# Mutations in a minibinder directed at plasmid maintenance system killer

The target was the bacterial protein plasmid maintenance system killer.

Target sequence: MIQSFRSKETAKIFEGRFSRKFPRDIQQRALNKLRLIASVTQLETLKVPPSNHLEALRGDRTGQHSIRINQQWRICFIWKDGNAHDAEIIDYH

Starting binder sequence: MSLVELYEPLFKKAAETLRKNGMFTEEILELVFNAIIEDVEDPEDYKELRKLAKEFIEELKKQ

Structure prediction before any mutation:
């Protein structure tokens, strides 16, 4: 499950609502990725398909993971005990 | 090479991995298969691949 969101705009996307903060053309893809994160019980399952590019983040985001929405946008989150926390859509170019 | 020849192995591999992980549900299969095809640019190819993904999921349900 996703237990929390870092931003209200990411929560809006997960609810199936349009957000003016993100490009229109990424929002359905972002929703599908959030649904996948919410549905899996093991972090390693997010490696499927490999194009998700599941990554453990470094630097000021150490302790977080990400999967890609596209070449520019990612979803970052903390994974703990089978759940995602503080999920956030990030512009990561 | 046909769309079936390119993508059916990817669908099979993903389904096998999801089965091993205990994540073999129609919902997760749909989400994963949609992620496999998400970068396809040609609208007609995308439409065909959505159909193939759906058909493959229906076949998996019979097993």

All structures were predicted by computation, and all outcomes were calculated from the modelled interfaces rather than measured.

(1) V32A, in the binder's second helix, underperformed the starting design in silico by a wide margin. The valine had rested against target L36 and V48, and with alanine the binder could not be placed reliably. Removing both methyl groups probably left a hydrophobic patch unfilled. The starting design remained the current lead.

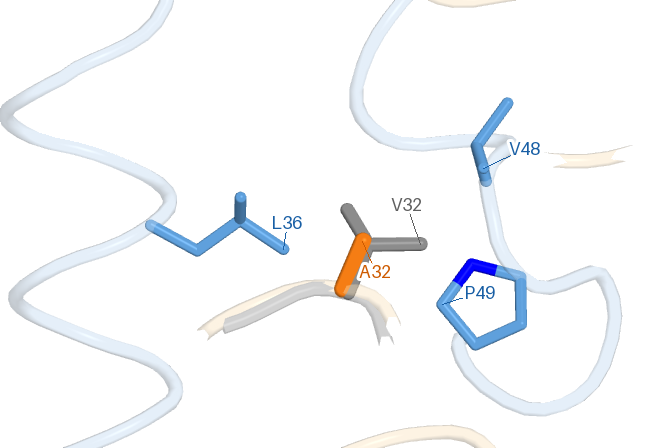
V32A beside target L36, V48 and P49, with the old side chain in gray, the new one in orange and target residues in blue. These views use one predicted model apiece and draw its polar contacts as dashes; the description keeps to bonds found in a majority of the models.

(2) V32S was also strongly disfavored by the calculation. Serine only grazed target L36, V48 and P49. A small, polar side chain appeared to be a poor substitute for valine against this nonpolar surface.

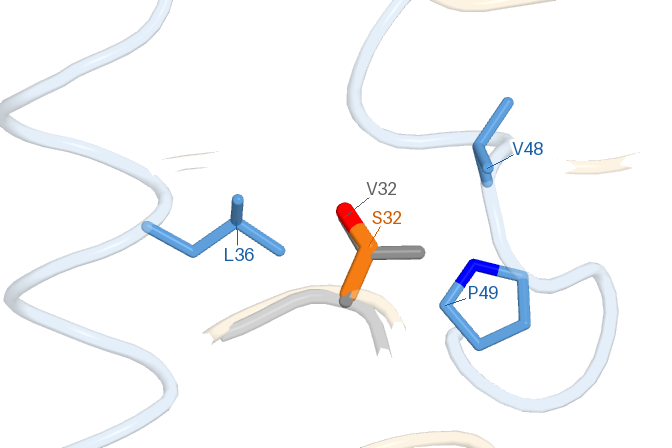
V32S with target L36, V48 and P49.

(3) A35V, one turn further along the second helix, outperformed the starting design in silico. Alanine had contacted target P49, whereas valine reached K33 as well, plausibly filling space between the proline ring and the lysine's hydrocarbon stem. Binder L18 and V32 gained packing against target V48 and P49, respectively, and the backbone of binder L31 gained a hydrogen bond to target N32. The backbone hydrogen bond from binder N21 to target Q42 and the salt bridge from binder E38 to target R29 were lost. This design became the current lead.

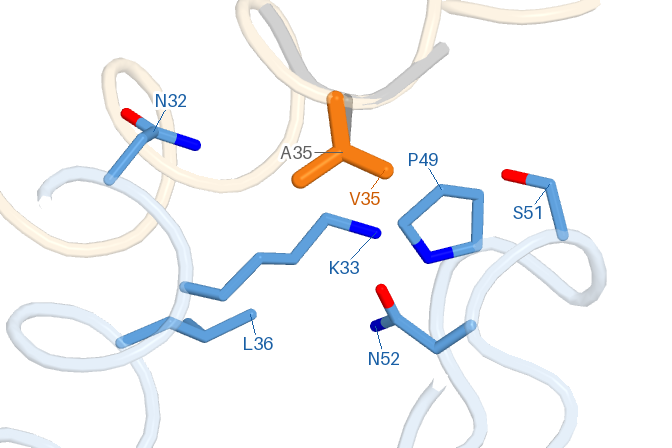
A35V among target N32, K33, L36, P49, S51 and N52.

(4) M23N, in the loop between the binder's first two helices, performed about as well as the current lead. Methionine had lain against target V40 and T45. Asparagine gave up V40 but kept T45, and hydrogen-bonded to both target threonines, T41 and T45, and to the T41 backbone. The polar gains may have offset the lost packing. The mutation was not carried forward.

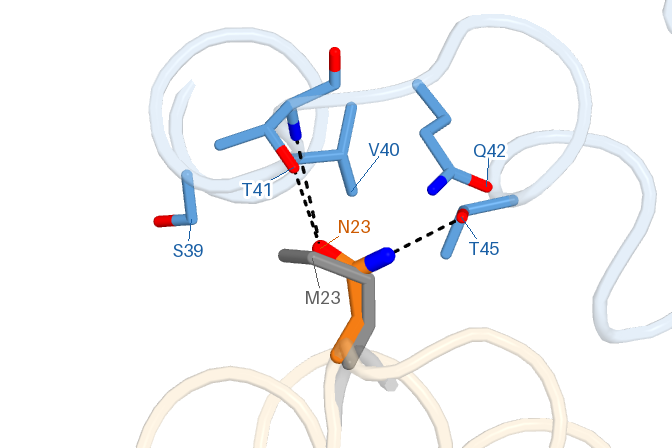
M23N near target S39, V40, T41, Q42 and T45.

(5) With L31F, in the second helix, the design greatly underperformed in silico. Leucine had packed against target R35 and L36 while its backbone bonded to target N32. The variant gave no dependable binding arrangement, so it can only be inferred that the rigid aromatic ring was too bulky for the site.

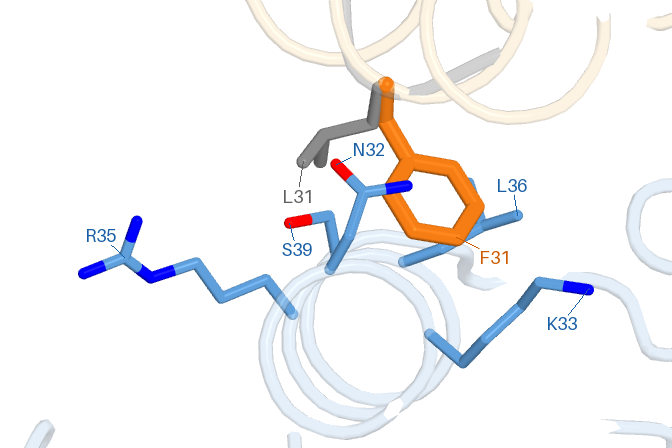
L31F laid onto the earlier design's pose, with target N32, K33, R35, L36 and S39.

(6) L18W, in the first helix, was heavily disfavored by the calculation. Leucine had contacted target V48, and with tryptophan the binder's position became uncertain. The large indole may not have fitted the space that leucine occupied.

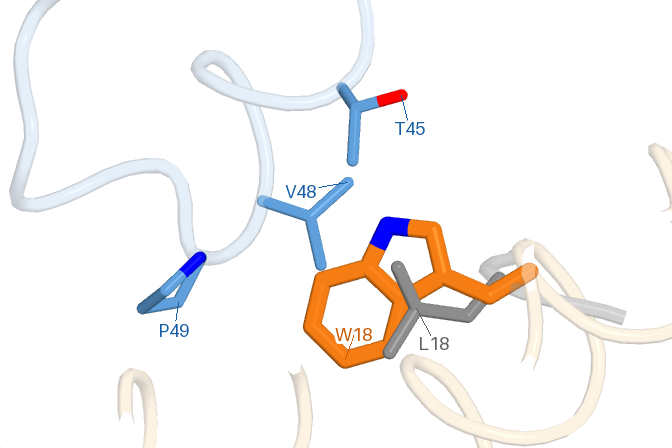
L18W superimposed on the earlier design's pose, with target T45, V48 and P49.

(7) E27H, early in the second helix, underperformed the current lead in silico. Histidine preserved the hydrogen bond that glutamate had made to target S39, so the local contact did not explain the result. Further along the helix, hydrogen bonds from binder L31 and N34 to target N32, and from the binder E38 backbone to target R29, disappeared, suggesting a shift in how the helix sat.

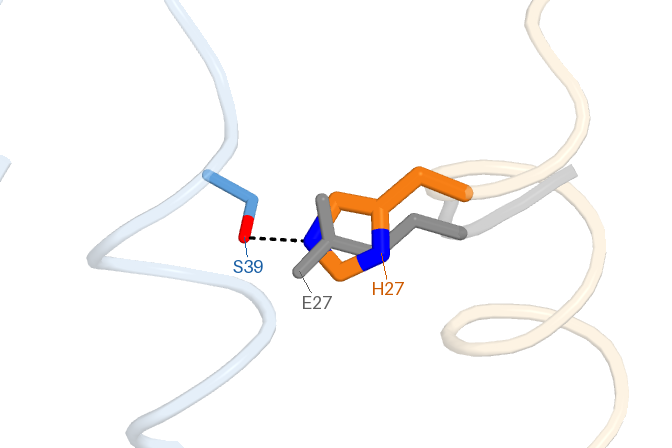
E27H next to target S39.

(8) For L18V, the calculation was strongly unfavorable. Where leucine had rested on target V48, valine yielded no trustworthy model of the complex. Its shorter reach or lower helix propensity could have been responsible. Taken with the tryptophan result, this suggested a need for a side chain close to leucine in size.

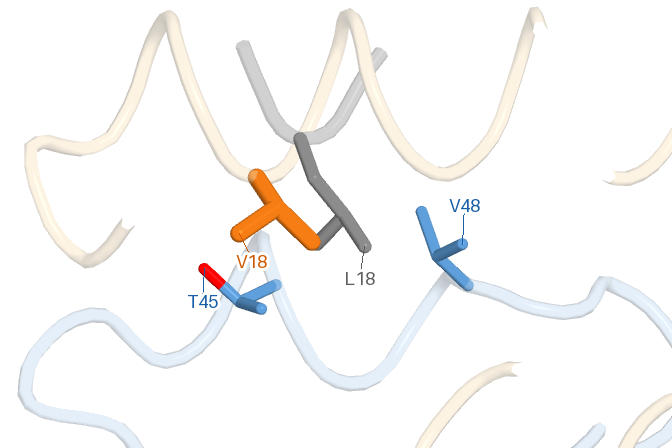
V48 and T45 of the target beside the L18V mutation.

(9) V32I fell far below the current lead in silico. Valine had contacted target V48 and P49, whereas isoleucine contacted target L36 and V48. Binder L18 lost its packing against target V48, and binder L31 and N34 lost their hydrogen bonds to target N32. Since smaller residues had also fared badly, the site seemed closely matched to valine.

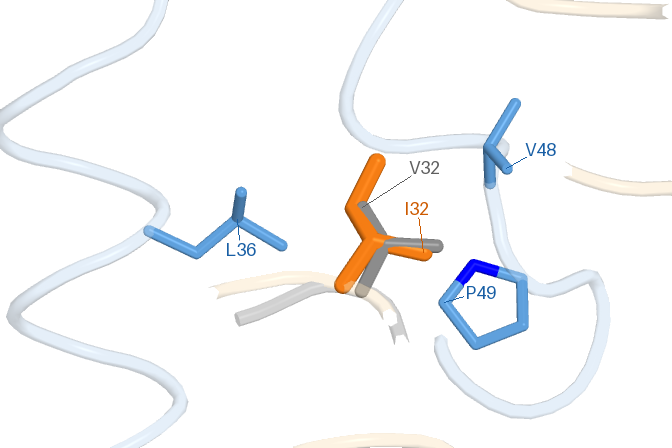
V32I against target L36, V48 and P49.

(10) L18K was disfavored by a large margin. The leucine that had met target V48 was gone, and no reliable placement of the binder emerged. A charged amine would be costly to bury against valine, which fitted the inference that this position needed a medium-sized hydrophobic residue.

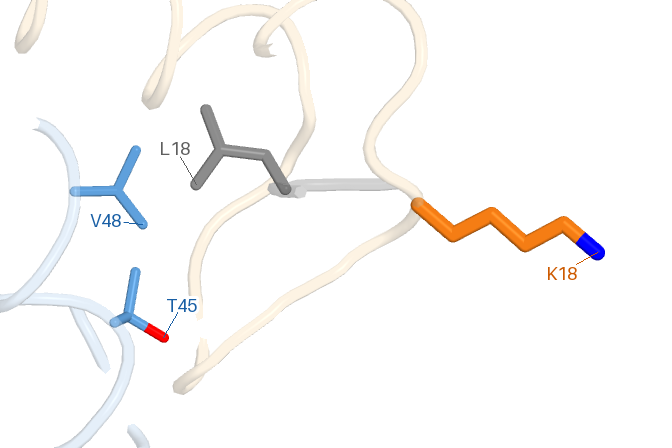
L18K laid onto the earlier design's pose, with target T45 and V48.

(11) The V35Y design greatly underperformed in silico. Valine had fitted against target K33 and P49, but the tyrosine variant could not be positioned with confidence. The benefit of enlarging the original alanine appeared to have a limit, with a phenol ring probably exceeding the room available.

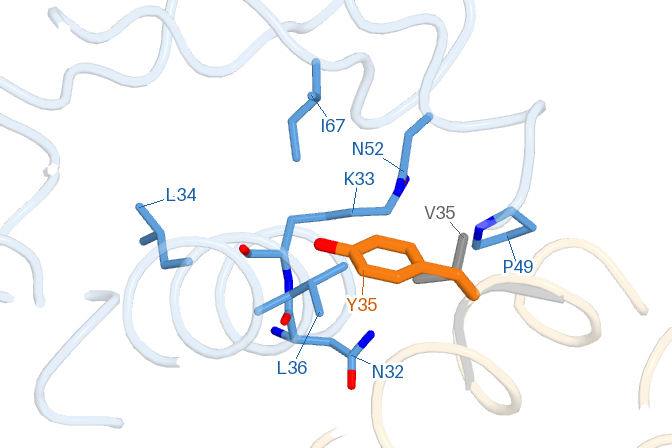
V35Y superimposed on the earlier design's pose, with target residues including K33, L36, P49 and N52.

(12) L31I was strongly disfavored by the calculation. Isoleucine still met target R35 and L36, but the backbone hydrogen bond to target N32 was lost. Binder L18, E27 and V32 also lost contacts with target V48, S39 and P49, respectively, despite gains near target T41 and Q42. The two side chains are the same size, so branching closer to the backbone probably altered the fit.

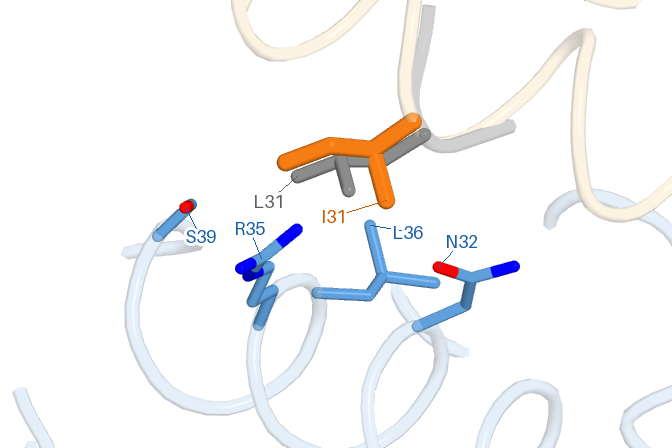
L31I among target N32, R35, L36 and S39.

(13) T17L, in the first helix, underperformed the current lead by a wide margin in silico. Both threonine and leucine packed against target V48. However, the hydrogen bonds from binder L31 and N34 to target N32, and from the binder E38 backbone to target R29, were lost. The longer side chain may have nudged the binder out of register.

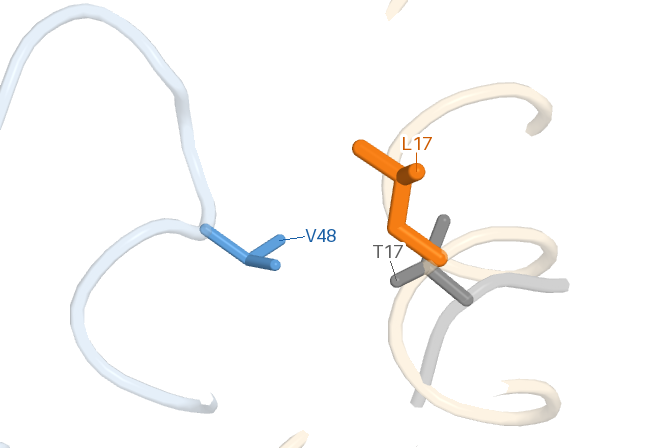
T17L beside target V48.

(14) With M23L, the design was heavily disfavored. Leucine kept methionine's contact with target T45 but exchanged target V40 for T41, and binder L31 and N34 no longer bonded to target N32. Leucine may have lacked the flexibility to fit as methionine had, and unlike asparagine it offered no side-chain hydrogen bonds in compensation.

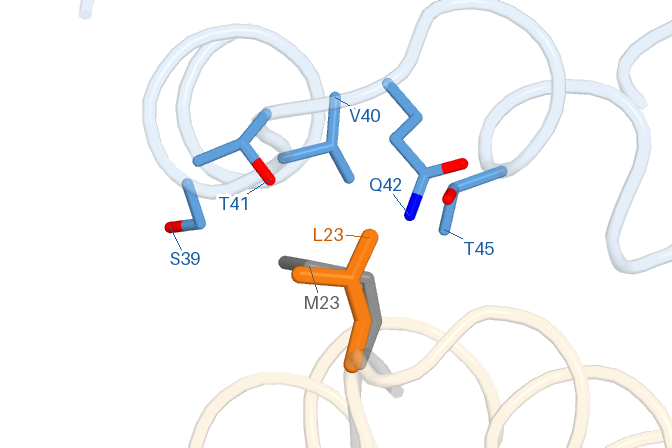
M23L with target S39, V40, T41, Q42 and T45.

(15) I28M, in the second helix, performed far worse than the current lead in silico. Methionine lay against target S39, as isoleucine had. Around it, binder L18 and M23 lost their packing against target V48 and T45, respectively, and binder E27 lost its hydrogen bond to target S39. The stiffer, branched isoleucine may have helped hold these neighbors in place.

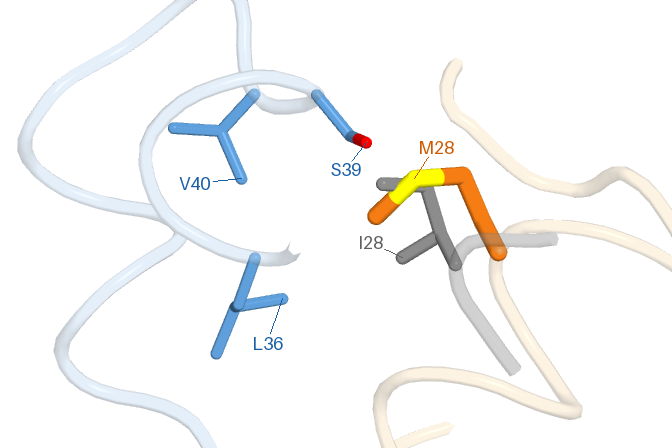
I28M near target L36, S39 and V40.

(16) I36L, later in the same helix, was strongly disfavored by the calculation. Either side chain contacted target P49, so the direct contact offered no explanation. Binder N21 regained its backbone hydrogen bond to target Q42 while binder L31 and N34 lost their bonds to target N32, hinting that the changed shape had tilted the binder.

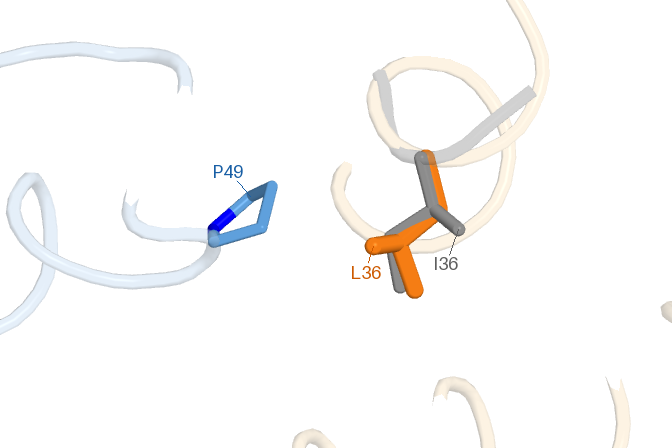
Binder mutation I36L beside target P49.

(17) E38M, at the end of the second helix, greatly underperformed in silico. Glutamate had formed a salt bridge with target K33 and, through its backbone, a hydrogen bond to target R29. Methionine merely packed against both, and the binder's hydrogen bonds from L31 and N34 to target N32 were also lost. This basic patch seemed to need a negative charge that nonpolar contact could not replace.

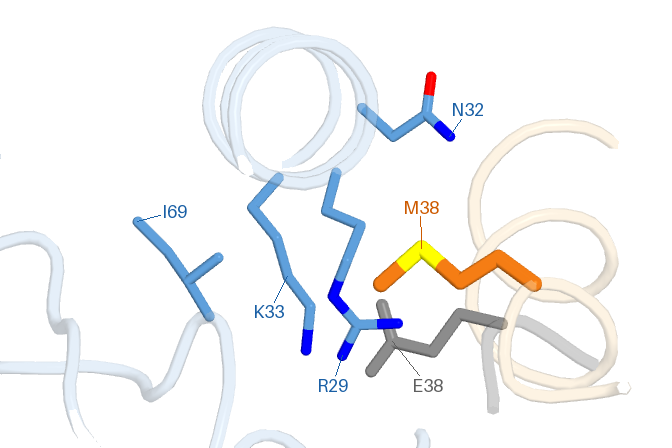
E38M with target R29, N32, K33 and I69.

(18) M23E was favored by the calculation over the current lead. Glutamate retained methionine's packing against target V40 and T45 and added T41. It also hydrogen-bonded to the backbone of target T41 and Q42 and to the side chains of T41 and T45. Its methylene groups apparently supplied the V40 contact that asparagine had missed, while its carboxylate accepted hydrogen bonds that leucine and methionine had not made. Binder N21 regained its backbone bond to target Q42, and binder V32 traded target P49 for L36. This design became the current lead.

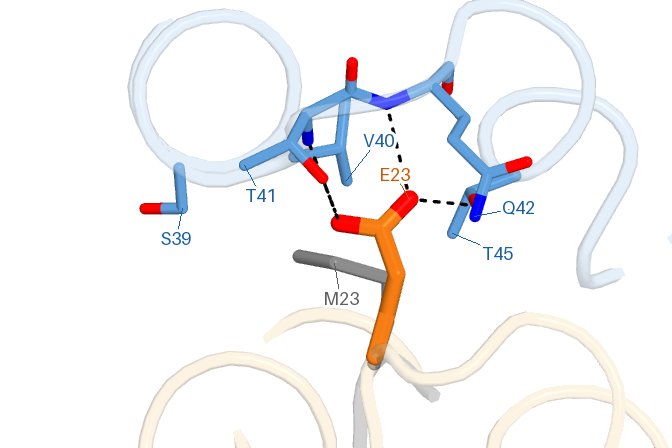
M23E among target S39, V40, T41, Q42 and T45.

(19) F24A, at the next loop position, left performance in silico essentially unchanged. Neither phenylalanine nor alanine made a persistent contact with the target, which probably explained the tolerance, although binder V32 recovered its contact with target P49. The mutation was not retained.

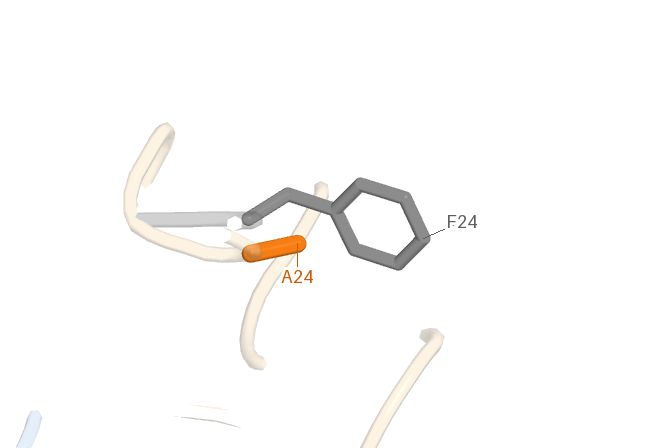
F24A, with no target residue near enough to be drawn.

The best design overall was design 18, carrying M23E/A35V. It far outperformed the starting design in silico, and its interface was predicted with confidence.

Final binder sequence: MSLVELYEPLFKKAAETLRKNGEFTEEILELVFNVIIEDVEDPEDYKELRKLAKEFIEELKKQ

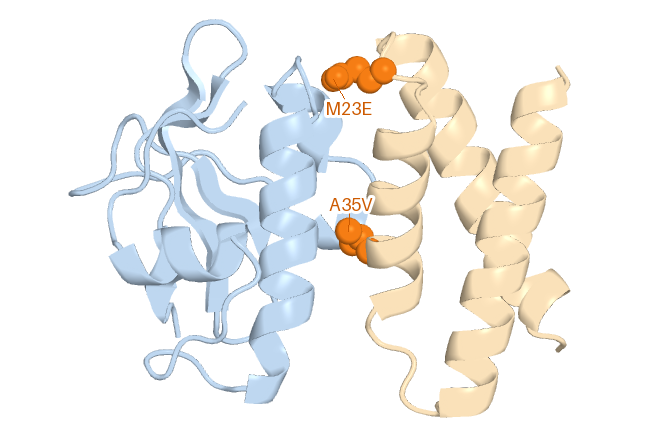
The final complex, with the target in pale blue, the binder in pale orange and the M23E/A35V side chains as orange spheres.

Overall, the predictions favored closely fitted aliphatic side chains over the target surface around L36, V48 and P49. On the binder these were leucine at 18 and 31, valine at 32 and 35, and isoleucine at 36, with I28 against target S39 and V40 and the compact T17 beside target V48. Shape appeared to matter as much as hydrophobicity. The calculation disfavored aromatic residues at 18, 31 and 35, shorter residues at 18 and 32, lysine at 18, longer chains at 17 and 28, and even the conservative mutations L31I, V32I and I36L.

On either side of this core, the predictions favored polar partners. Binder position 23 was best served by glutamate, which could both pack and accept hydrogen bonds around target V40, T41, Q42 and T45, supported by binder N21. At the other end, binder L31 and N34 hydrogen-bonded to target N32, contacts that many disfavored designs lost, and binder E38 and D39 paired with target K33 and R29. For predicted binding, the changes to avoid at these edges were leucine at 23, histidine at 27 and replacement of the acid at 38 with methionine.